Substitutions in an antibody Fv modelled against a thioredoxin-like fold protein

The target was a thioredoxin-like fold domain-containing protein from the Terrabacteria group.

Target sequence: MGLFGKKKETIQVGMSAPEVSDARVKILGPGCRKCQALEASVTRALAEMGSAEPIEHVTDYAQIAAYSVMSTPALVIDGAVVSSGTVLDVEEVKTLLRQKLQAPK

Starting Fv, numbered sequentially along each chain: VH: QVQLQQSGPELVKPGVSVKISCKASGYTFTSNNIYWVKQRPGQGLEWIGWILLNNGLTKYNEKFKGKATLTADTSSSTASMQLSSLTSEDSAVYFCARFNLLGRSYWGQGTSVTVSS VL: DIVLTQSPASLAVSLGQRATISCRASESLSWDGDNFLNWYQQKPGQPPKLLIYRASNLESGIPARFSGSGSRTDFTLTINPVEADDVATYYCQQNLDGPLTFGSGTKLEIK

This is the structural model for those sequences.
Amino acid sequence: MGLFGKKKETIQVGMSAPEVSDARVKILGPGCRKCQALEASVTRALAEMGSAEPIEHVTDYAQIAAYSVMSTPALVIDGAVVSSGTVLDVEEVKTLLRQKLQAPK
Amino acid sequence: QVQLQQSGPELVKPGVSVKISCKASGYTFTSNNIYWVKQRPGQGLEWIGWILLNNGLTKYNEKFKGKATLTADTSSSTASMQLSSLTSEDSAVYFCARFNLLGRSYWGQGTSVTVSS
Amino acid sequence: DIVLTQSPASLAVSLGQRATISCRASESLSWDGDNFLNWYQQKPGQPPKLLIYRASNLESGIPARFSGSGSRTDFTLTINPVEADDVATYYCQQNLDGPLTFGSGTKLEIK
């Protein structure tokens, strides 16, 4: 942990993620090219669905390890890992988002 | 104590399909993928694809699209792989495995498939 | 996909001597001060067995004569001293970036 961890999350892509994060949608990974591609898919999926859900970027691998993923990039929705070790396209992300965001948290 | 128990060996004729099962028991990593690996005799490890047990999401090595179909039954903690239109090239040992980011892995015992003409 | 190149493809070592196996990654496996390269031993008819995780950490129950070193793209598995039980094929594997990939393997024999 560390107060400076908030800045680590913004280093990845410069997204306006909240400083105090309880985001329903999280991307786990070091900020590599595949992580950026997944972020682009998620951003577009949210926009096409008319959702304003923020995306939190988790880049500390010790924190990521707590999610029991096999590798990165990974997508988390409402605390559940919905993909790991792959880049999803926009329609795949929409499907996963509809499944989770229809129910109140 | 995580265990992956695979179904028994298969001896089959060319052109048929076979289904291999992989049952997880013990401590369950529901957010982790079941990875499938092919190994021909004396050869290296070739990944086939993976399936995420909690939602059925799959990804395949392009080489195995159309050959392998991965499914999962979360109520029984069982992943399955169907191999279709078998040829002698499909004769191999097939492993299921689970991995985590910290480097640990858990492997099934392997399932031998022999395609004889 | 990250390609792992192992060398040598096979090697013969006398009992009691040192074996050194090399693995080179097509991209850096370094993340946050750790390296996401693992080493496995496989004997015929068995699944791969984890020896070393994250480049240099010895798996529980593995003898201390196995060690791993290296960083970024260049990694080494060392077996010292080699014992008869070490006859096997050794694989490196990366888990930084999906899909998970393996090296082509190195067969170790006793001469």
């Amino acid at each position: 942990m560390g107060l400076f961890g908030k800045k680590k999350e913004t280093i990845q892509v410069g997204m306006s993620a909240p400083e105090v994060s309880d985001a329903r949608v999280k991307i786990l990974g070091p900020g590599c090219r595949k992580c950026q591609a997944l972020e682009a898919s998620v951003t577009r999926a949210l926009a096409e669905m008319g959702s304003a859900e923020p995306i939190e970027h988790v880049t500390d691998y010790a924190q990521i390890a707590a999610y029991s993923v096999m590798s990165t990039p990974a997508l988390v929705i409402d605390g559940a890992v919905v993909s790991s070790g792959t880049v999803l396209d926009v329609e795949e992300v929409k499907t996963l988002l509809r499944q989770k965001l229809q129910a109140p948290k | 104590q995580v265990q992956l128990q695979q179904s028994g060996p298969e001896l089959v004729k060319p052109g048929v399909s076979v289904k291999i099962s992989c049952k997880a028991s013990g401590y369950t990593f529901t957010s982790n993928n079941i990875y499938w690996v092919k190994q021909r005799p004396g050869q290296g490890l070739e990944w086939i694809g993976w399936i995420l047990l909690n939602n059925g999401l799959t990804k395949y090595n392009e080489k195995f699209k159309g050959k392998a179909t991965l499914t999962a039954d979360t109520s029984s903690s069982t992943a399955s792989m169907q191999l279709s239109s078998l040829t002698s090239e499909d004769s191999a040992v097939y492993f299921c495995a689970r991995f985590n980011l910290l480097g640990r892995s858990y492997w099934g015992q392997g399932t031998s498939v022999t395609v004889s003409s | 996909d990250i390609v792992l190149t192992q060398s040598p493809a096979s090697l013969a070592v006398s009992l009691g001597q040192r074996a050194t196996i090399s693995c080179r990654a097509s991209e850096s496996l370094s993340w946050d001060g750790d390296n996401f390269l693992n080493w496995y031993q496989q004997k015929p008819g068995q699944p791969p067995k984890l020896l070393i995780y994250r480049a240099s950490n010895l798996e529980s129950g593995i003898p201390a004569r196995f060690s791993g070193s290296g960083s970024r793209t260049d990694f080494t598995l060392t077996i010292n001293p080699v014992e008869a039980d070490d006859v096997a094929t050794y694989y490196c594997q990366q888990n930084l970036d999906g899909p998970l990939t393996f090296g082509s393997g190195t067969k170790l024999e006793i001469k």

All structures and binding outcomes here were computed predictions, and none was measured.

Round 1 put tyrosine in place of light Asp34, in CDR-L1, and predicted binding was essentially unchanged. The aspartate had packed on target Tyr61 and hydrogen-bonded to it. Tyrosine kept only the packing, while heavy Leu101 and light Asp32 made new contacts with Tyr61 that may have compensated. The starting design remained the reference.

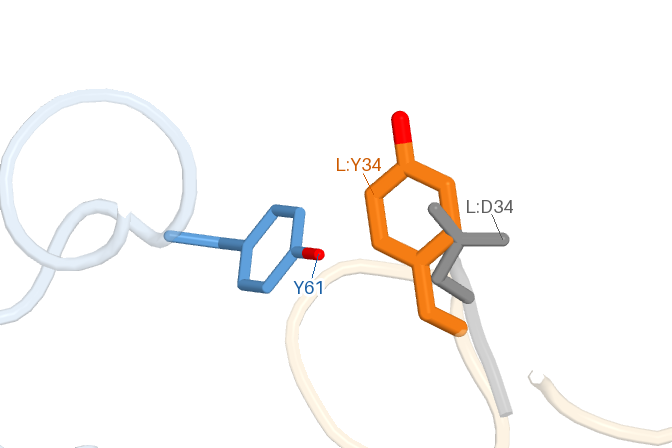
Tyrosine in place of light Asp34 beside target Tyr61, with the old side chain gray, the new one orange and the target blue. Only one of the repeated predictions is pictured each time, with dashes for its possible hydrogen bonds; the text goes by what most predictions agree on, which may be fewer bonds.

In round 2, serine in place of heavy Asn54, in CDR-H2, left the modelled interface about level. Asparagine had hydrogen-bonded to the backbone of target Val81, which the shorter serine only grazed. A new hydrogen bond from heavy Asn33 to target Ser84 possibly offset the loss. Asparagine stayed.

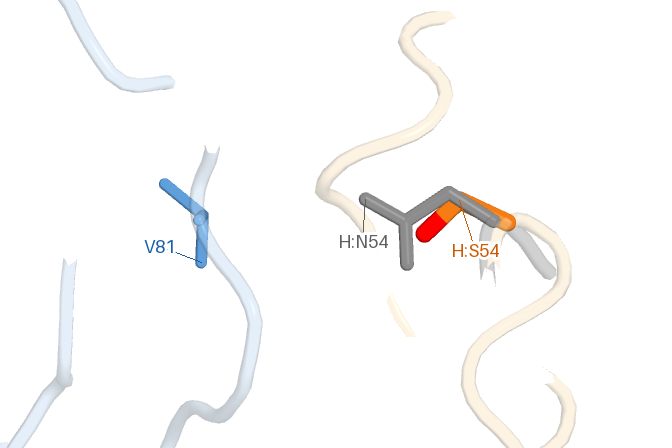
Serine in place of heavy Asn54, near target Val81.

Round 3 tried isoleucine in place of light Leu100, in CDR-L3, and the modelled interface improved. Both isomers made only marginal contact with target Met70 and Ser71, so the contacts did not explain the gain. This variant became the reference.

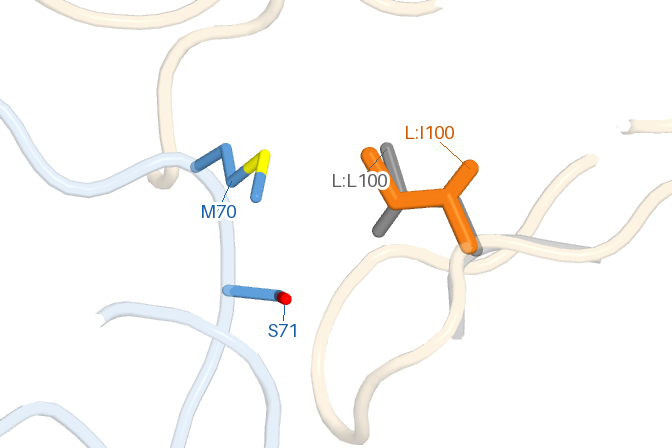
Isoleucine in place of light Leu100, near target Met70 and Ser71.

Valine in place of light Trp31, in round 4, made the Fv far less likely to bind, by the model. This CDR-L1 tryptophan had lain against target Gly29, Pro30, Thr59, Tyr61, Ile64 and Thr72 and hydrogen-bonded to the Thr59 backbone. The variant could not be placed reliably, presumably because valine offers neither the broad indole surface nor its NH donor. Tryptophan was kept.

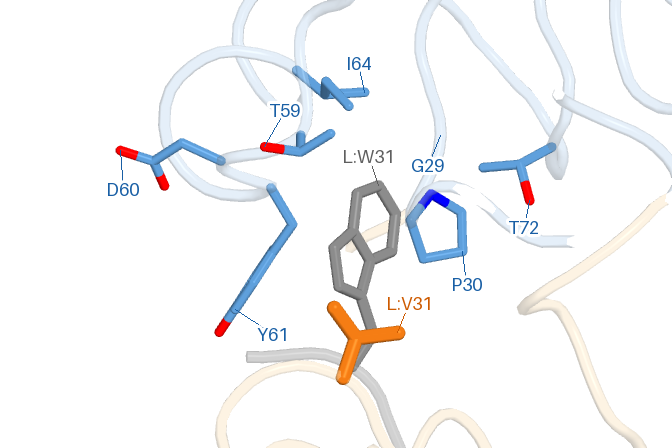
Valine in place of light Trp31, overlaid on the earlier pose with target Gly29, Pro30, Thr59, Tyr61, Ile64 and Thr72.

With leucine in place of heavy Phe99 in round 5, the modelled interface deteriorated. The CDR-H3 phenylalanine had brushed target Val69 and Met70, and leucine brushed only Met70. So small a difference hardly explained the result, though the ring may have supported its own loop. The reference stood.

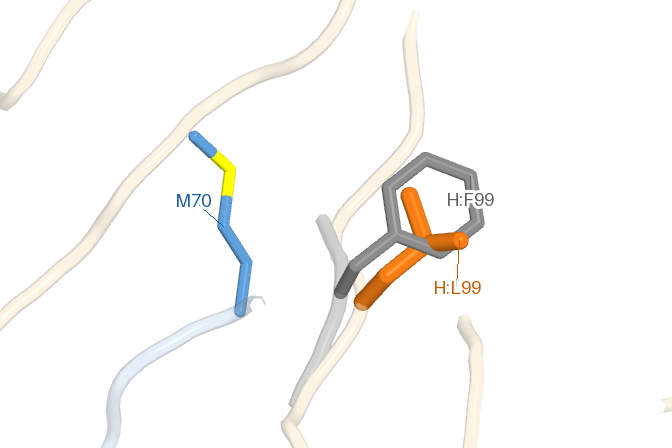
Leucine in place of heavy Phe99, near target Met70.

Round 6 introduced threonine in place of light Gly98, which was predicted to destabilize the complex severely. The backbone of this CDR-L3 glycine had hydrogen-bonded to target Lys34 and to the Thr72 backbone. No dependable binding arrangement emerged with threonine, suggesting that this close approach needed glycine's small size or conformational freedom. The substitution was dropped.

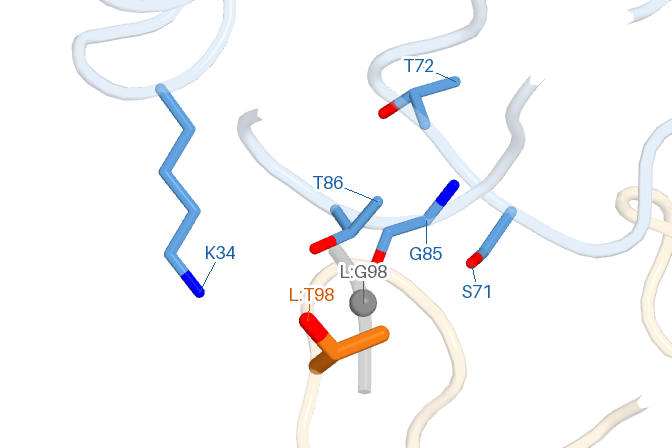
Threonine in place of light Gly98, overlaid on the earlier pose with target Lys34, Ser71 and Thr72.

In round 7, alanine in place of heavy Lys59 was predicted to weaken binding greatly. From CDR-H2, the lysine had packed on target Thr86 and formed a salt bridge with Glu92. Alanine lacks both the reach and the charge, and either loss could explain why the variant's position on the target became uncertain. Lysine was retained.

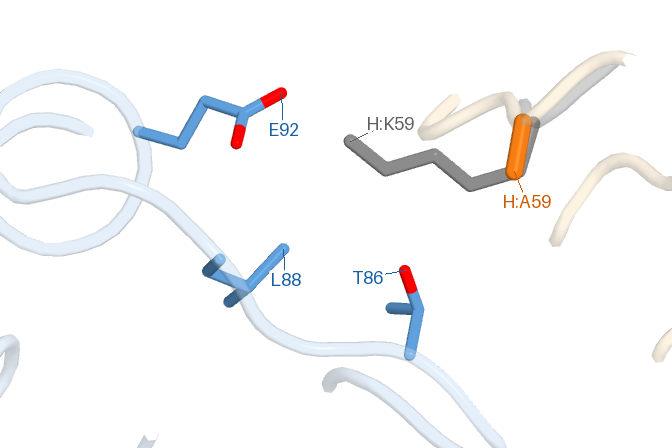
Alanine in place of heavy Lys59, with target Thr86, Leu88 and Glu92.

Round 8 placed leucine in place of light Asp34, with no appreciable change in predicted binding. Leucine packed on target Tyr61 without aspartate's hydrogen bond, and heavy Leu101 traded its contact with target Ile64 for one with Tyr61. As in round 1, packing seemed to be enough at this position. The reference kept aspartate.

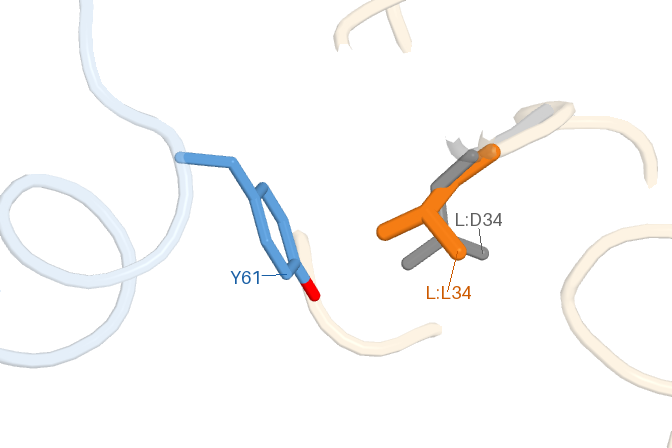
Leucine in place of light Asp34, beside target Tyr61.

Tyrosine in place of light Gly98 followed in round 9, and the modelled interface deteriorated sharply. The model found no convincing fit to replace the one in which glycine's backbone bonded to target Lys34 and Thr72. Like threonine, tyrosine probably crowded or reshaped this part of the loop, and it was discarded.

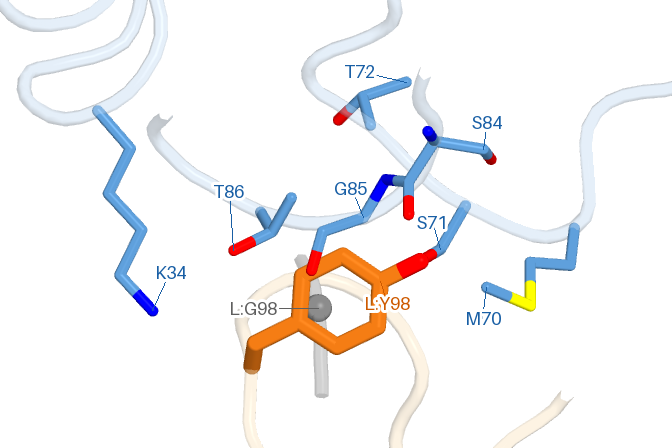
Tyrosine in place of light Gly98, overlaid on the earlier pose with target Lys34, Met70, Ser71 and Thr72.

Round 10 tested leucine in place of heavy Asn100, in CDR-H3, and the model rated the variant much less likely to bind. The asparagine had only skimmed target Val69 and Met70, which did not account for the loss of a reliable pose. Its polar amide may have helped shape the loop. Asparagine remained.

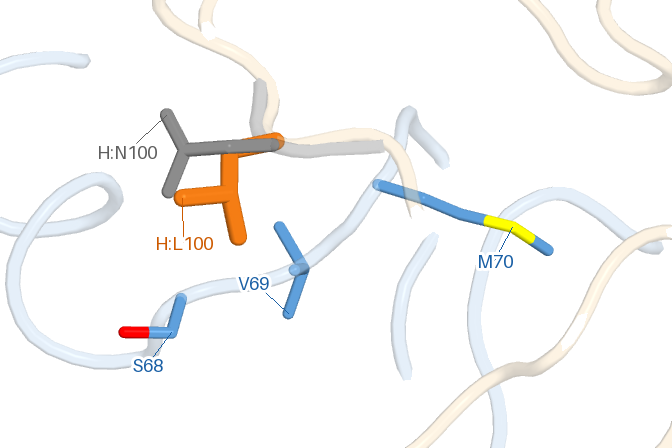
Leucine in place of heavy Asn100, near target Ser68, Val69 and Met70.

In round 11, tyrosine in place of heavy Leu101 was predicted to destabilize the complex greatly. This CDR-H3 leucine had packed among target Ile64, Val69, Ser71 and Thr72, with a main-chain hydrogen bond to Val69. Tyrosine gave no trustworthy placement, perhaps because a rigid aromatic ring suited the site poorly. It was not carried forward.

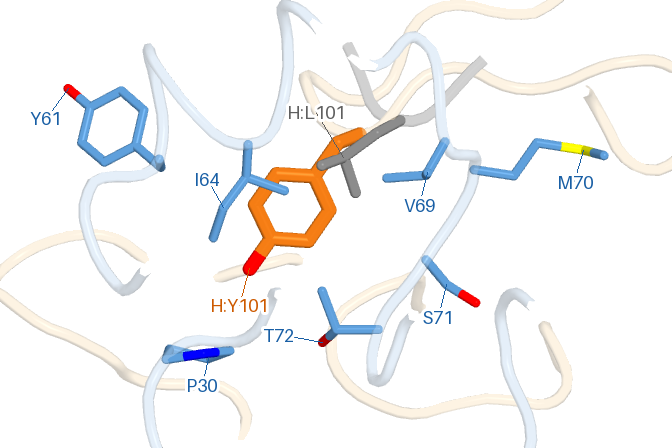
Tyrosine in place of heavy Leu101, among target Tyr61, Ile64, Val69, Ser71 and Thr72.

Aspartate in place of light Phe36, in round 12, was predicted to weaken binding drastically. The CDR-L1 phenylalanine had packed against target Tyr61, and the variant could not be positioned with confidence. A charged carboxylate was presumably a poor replacement for a nonpolar ring there. Phenylalanine stayed.

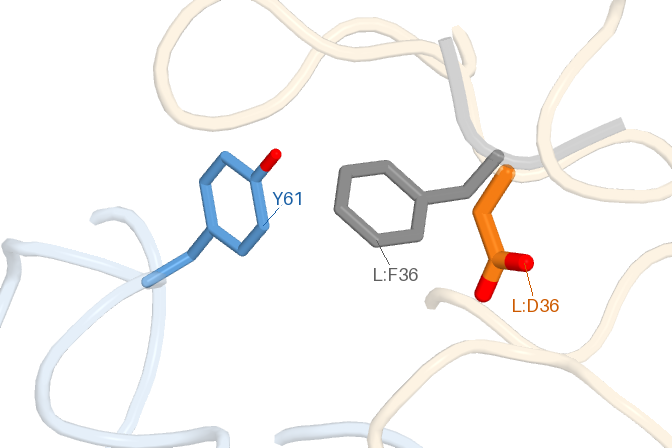
Aspartate in place of light Phe36, overlaid on the earlier pose with target Tyr61.

Round 13 tried tyrosine in place of light Phe36, and the modelled interface again deteriorated badly. Although tyrosine preserved the kind of ring that had packed on target Tyr61, no reliable complex resulted. Aromaticity alone was insufficient, and the two substitutions together suggested a snug site intolerant of polar groups. The reference was unchanged.

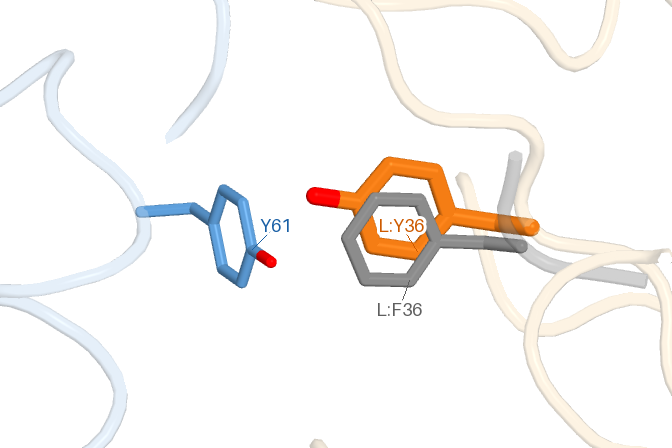
Tyrosine in place of light Phe36, overlaid on the earlier pose with target Tyr61.

In round 14, glutamine in place of light Asp97, in CDR-L3, was predicted to strengthen binding greatly. Aspartate had packed on target Lys34 and formed a salt bridge with it. Glutamine kept only the packing, and heavy Leu101 lost contact with target Ile64, so the contacts did not explain the gain. A neutral amide may have been cheaper to shield from water than a carboxylate. This design became the reference.

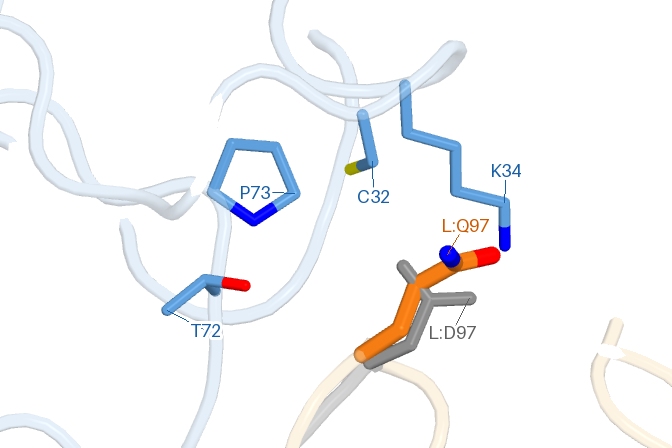
Glutamine in place of light Asp97, with target Cys32, Lys34, Thr72 and Pro73.

Round 15 repeated tyrosine in place of light Gly98 on the new reference, and binding became far less likely, by the model. Glycine's backbone had still bonded to target Lys34 and Thr72, and tyrosine again left the pose unresolved. The neighboring glutamine had apparently not eased the constraint, so glycine was kept.

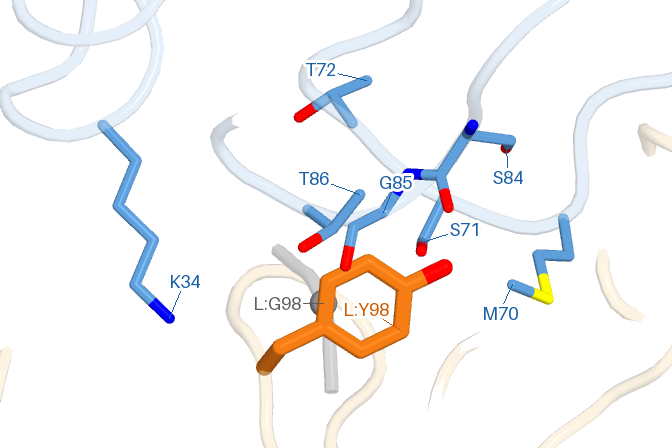
Tyrosine in place of light Gly98, overlaid on the earlier pose with target Lys34, Ser71, Thr72 and Thr86.

Histidine in place of heavy Leu52, in round 16, was predicted to stabilize the complex. Like leucine, this CDR-H2 histidine packed on target Val82, but it also hydrogen-bonded to the Val81 backbone, a bond that heavy Asn54 gave up. Heavy Asn55 gained packing on target Leu96, and the backbones of light Asn95 and light Leu96 bonded to target Ser71. A ring able both to pack and to hydrogen-bond plausibly suited this exposed strand, though the distant changes may also have contributed. The variant became the reference.

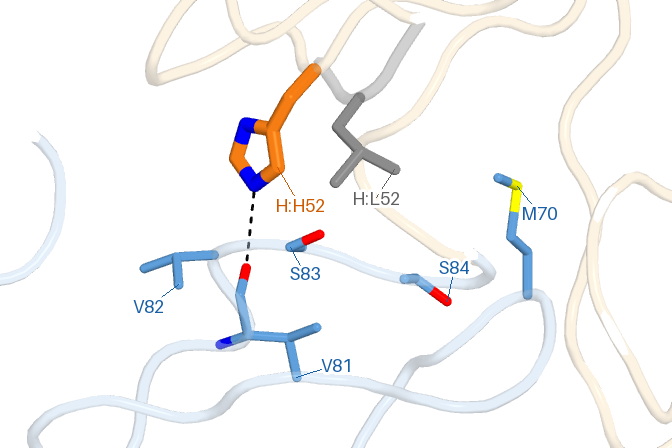
Histidine in place of heavy Leu52, beside target Val81, Val82, Ser83 and Ser84.

Round 17 put tyrosine in place of heavy Trp50, in CDR-H2, and was predicted to weaken binding. Tryptophan had covered target Met70, Gly85 and Thr86, whereas tyrosine packed only on Met70 and hydrogen-bonded to the Gly85 backbone. Heavy His52 traded its bond to target Val81 for contacts with Ser83 and Ser84, heavy Asn33 bonded to Ser84, and the light-chain bonds to target Ser71 gained in round 16 disappeared. The new contacts apparently did not repay these losses, and tryptophan stayed.

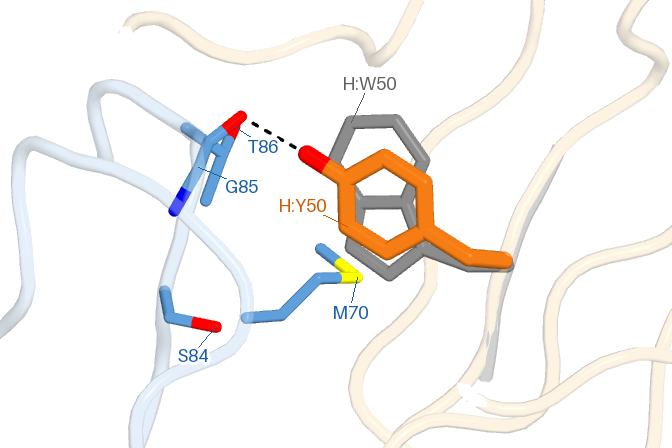
Tyrosine in place of heavy Trp50, with target Met70, Ser84, Gly85 and Thr86.

In round 18, with tryptophan in place of heavy Leu101, the modelled interface deteriorated severely. Leucine's packing had by then narrowed to target Val69. Tryptophan kept the main-chain bond to Val69 and also packed on target Tyr61, Ile64, Ala65, Met70, Ser71 and Thr72. Wider contact thus did not mean a better fit, and as with tyrosine, aromatic bulk may have strained the site. Leucine was retained.

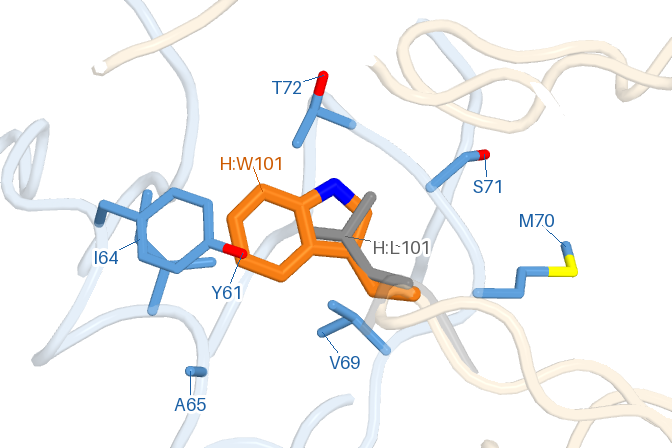
Tryptophan in place of heavy Leu101, among target Tyr61, Ile64, Ala65, Val69, Met70, Ser71 and Thr72.

The best design was the reference from round 16, carrying light Ile100, light Gln97 and heavy His52. It had a confidently modelled interface and was far more likely to bind than the starting Fv, by the model.

Final sequences: VH: QVQLQQSGPELVKPGVSVKISCKASGYTFTSNNIYWVKQRPGQGLEWIGWIHLNNGLTKYNEKFKGKATLTADTSSSTASMQLSSLTSEDSAVYFCARFNLLGRSYWGQGTSVTVSS VL: DIVLTQSPASLAVSLGQRATISCRASESLSWDGDNFLNWYQQKPGQPPKLLIYRASNLESGIPARFSGSGSRTDFTLTINPVEADDVATYYCQQNLQGPITFGSGTKLEIK

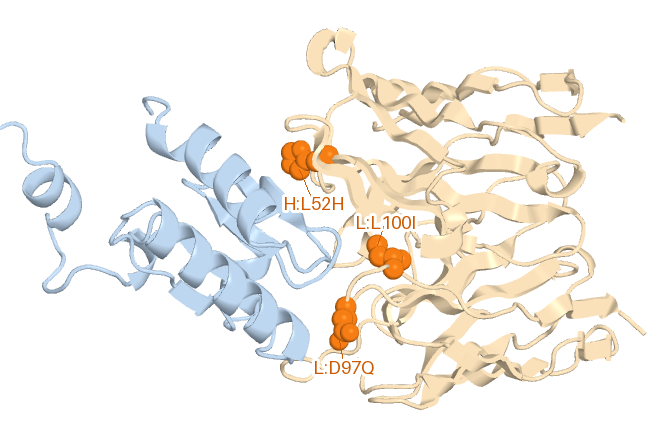
The final complex, with the target pale blue, the binder pale orange and the side chains that differ from the start as orange spheres.

Against this target, the predictions favored a broad indole at light 31 over the patch around target Pro30 and Ile64, another at heavy 50 over target Met70, Gly85 and Thr86, and a nonpolar phenyl ring at light 36 against target Tyr61. They favored leucine at heavy 101 beside target Val69, glycine at light 98 for the backbone approach to target Thr72, and a long, positive side chain at heavy 59 for target Glu92. Histidine at heavy 52 suited the target's Val81–Val82 strand, and neutral glutamine at light 97 was preferred to aspartate beside target Lys34. Light Ile100, heavy Phe99 and heavy Asn100 were favored for reasons their contacts did not reveal, while light 34 and heavy 54 tolerated the substitutions tried.

The predictions argued against smaller replacements for either tryptophan, shortening and neutralizing heavy Lys59, adding a side chain at light 98, polar groups at light 36 and aromatic bulk at heavy 101. Neither a salt bridge nor more extensive contact guaranteed a better modelled interface.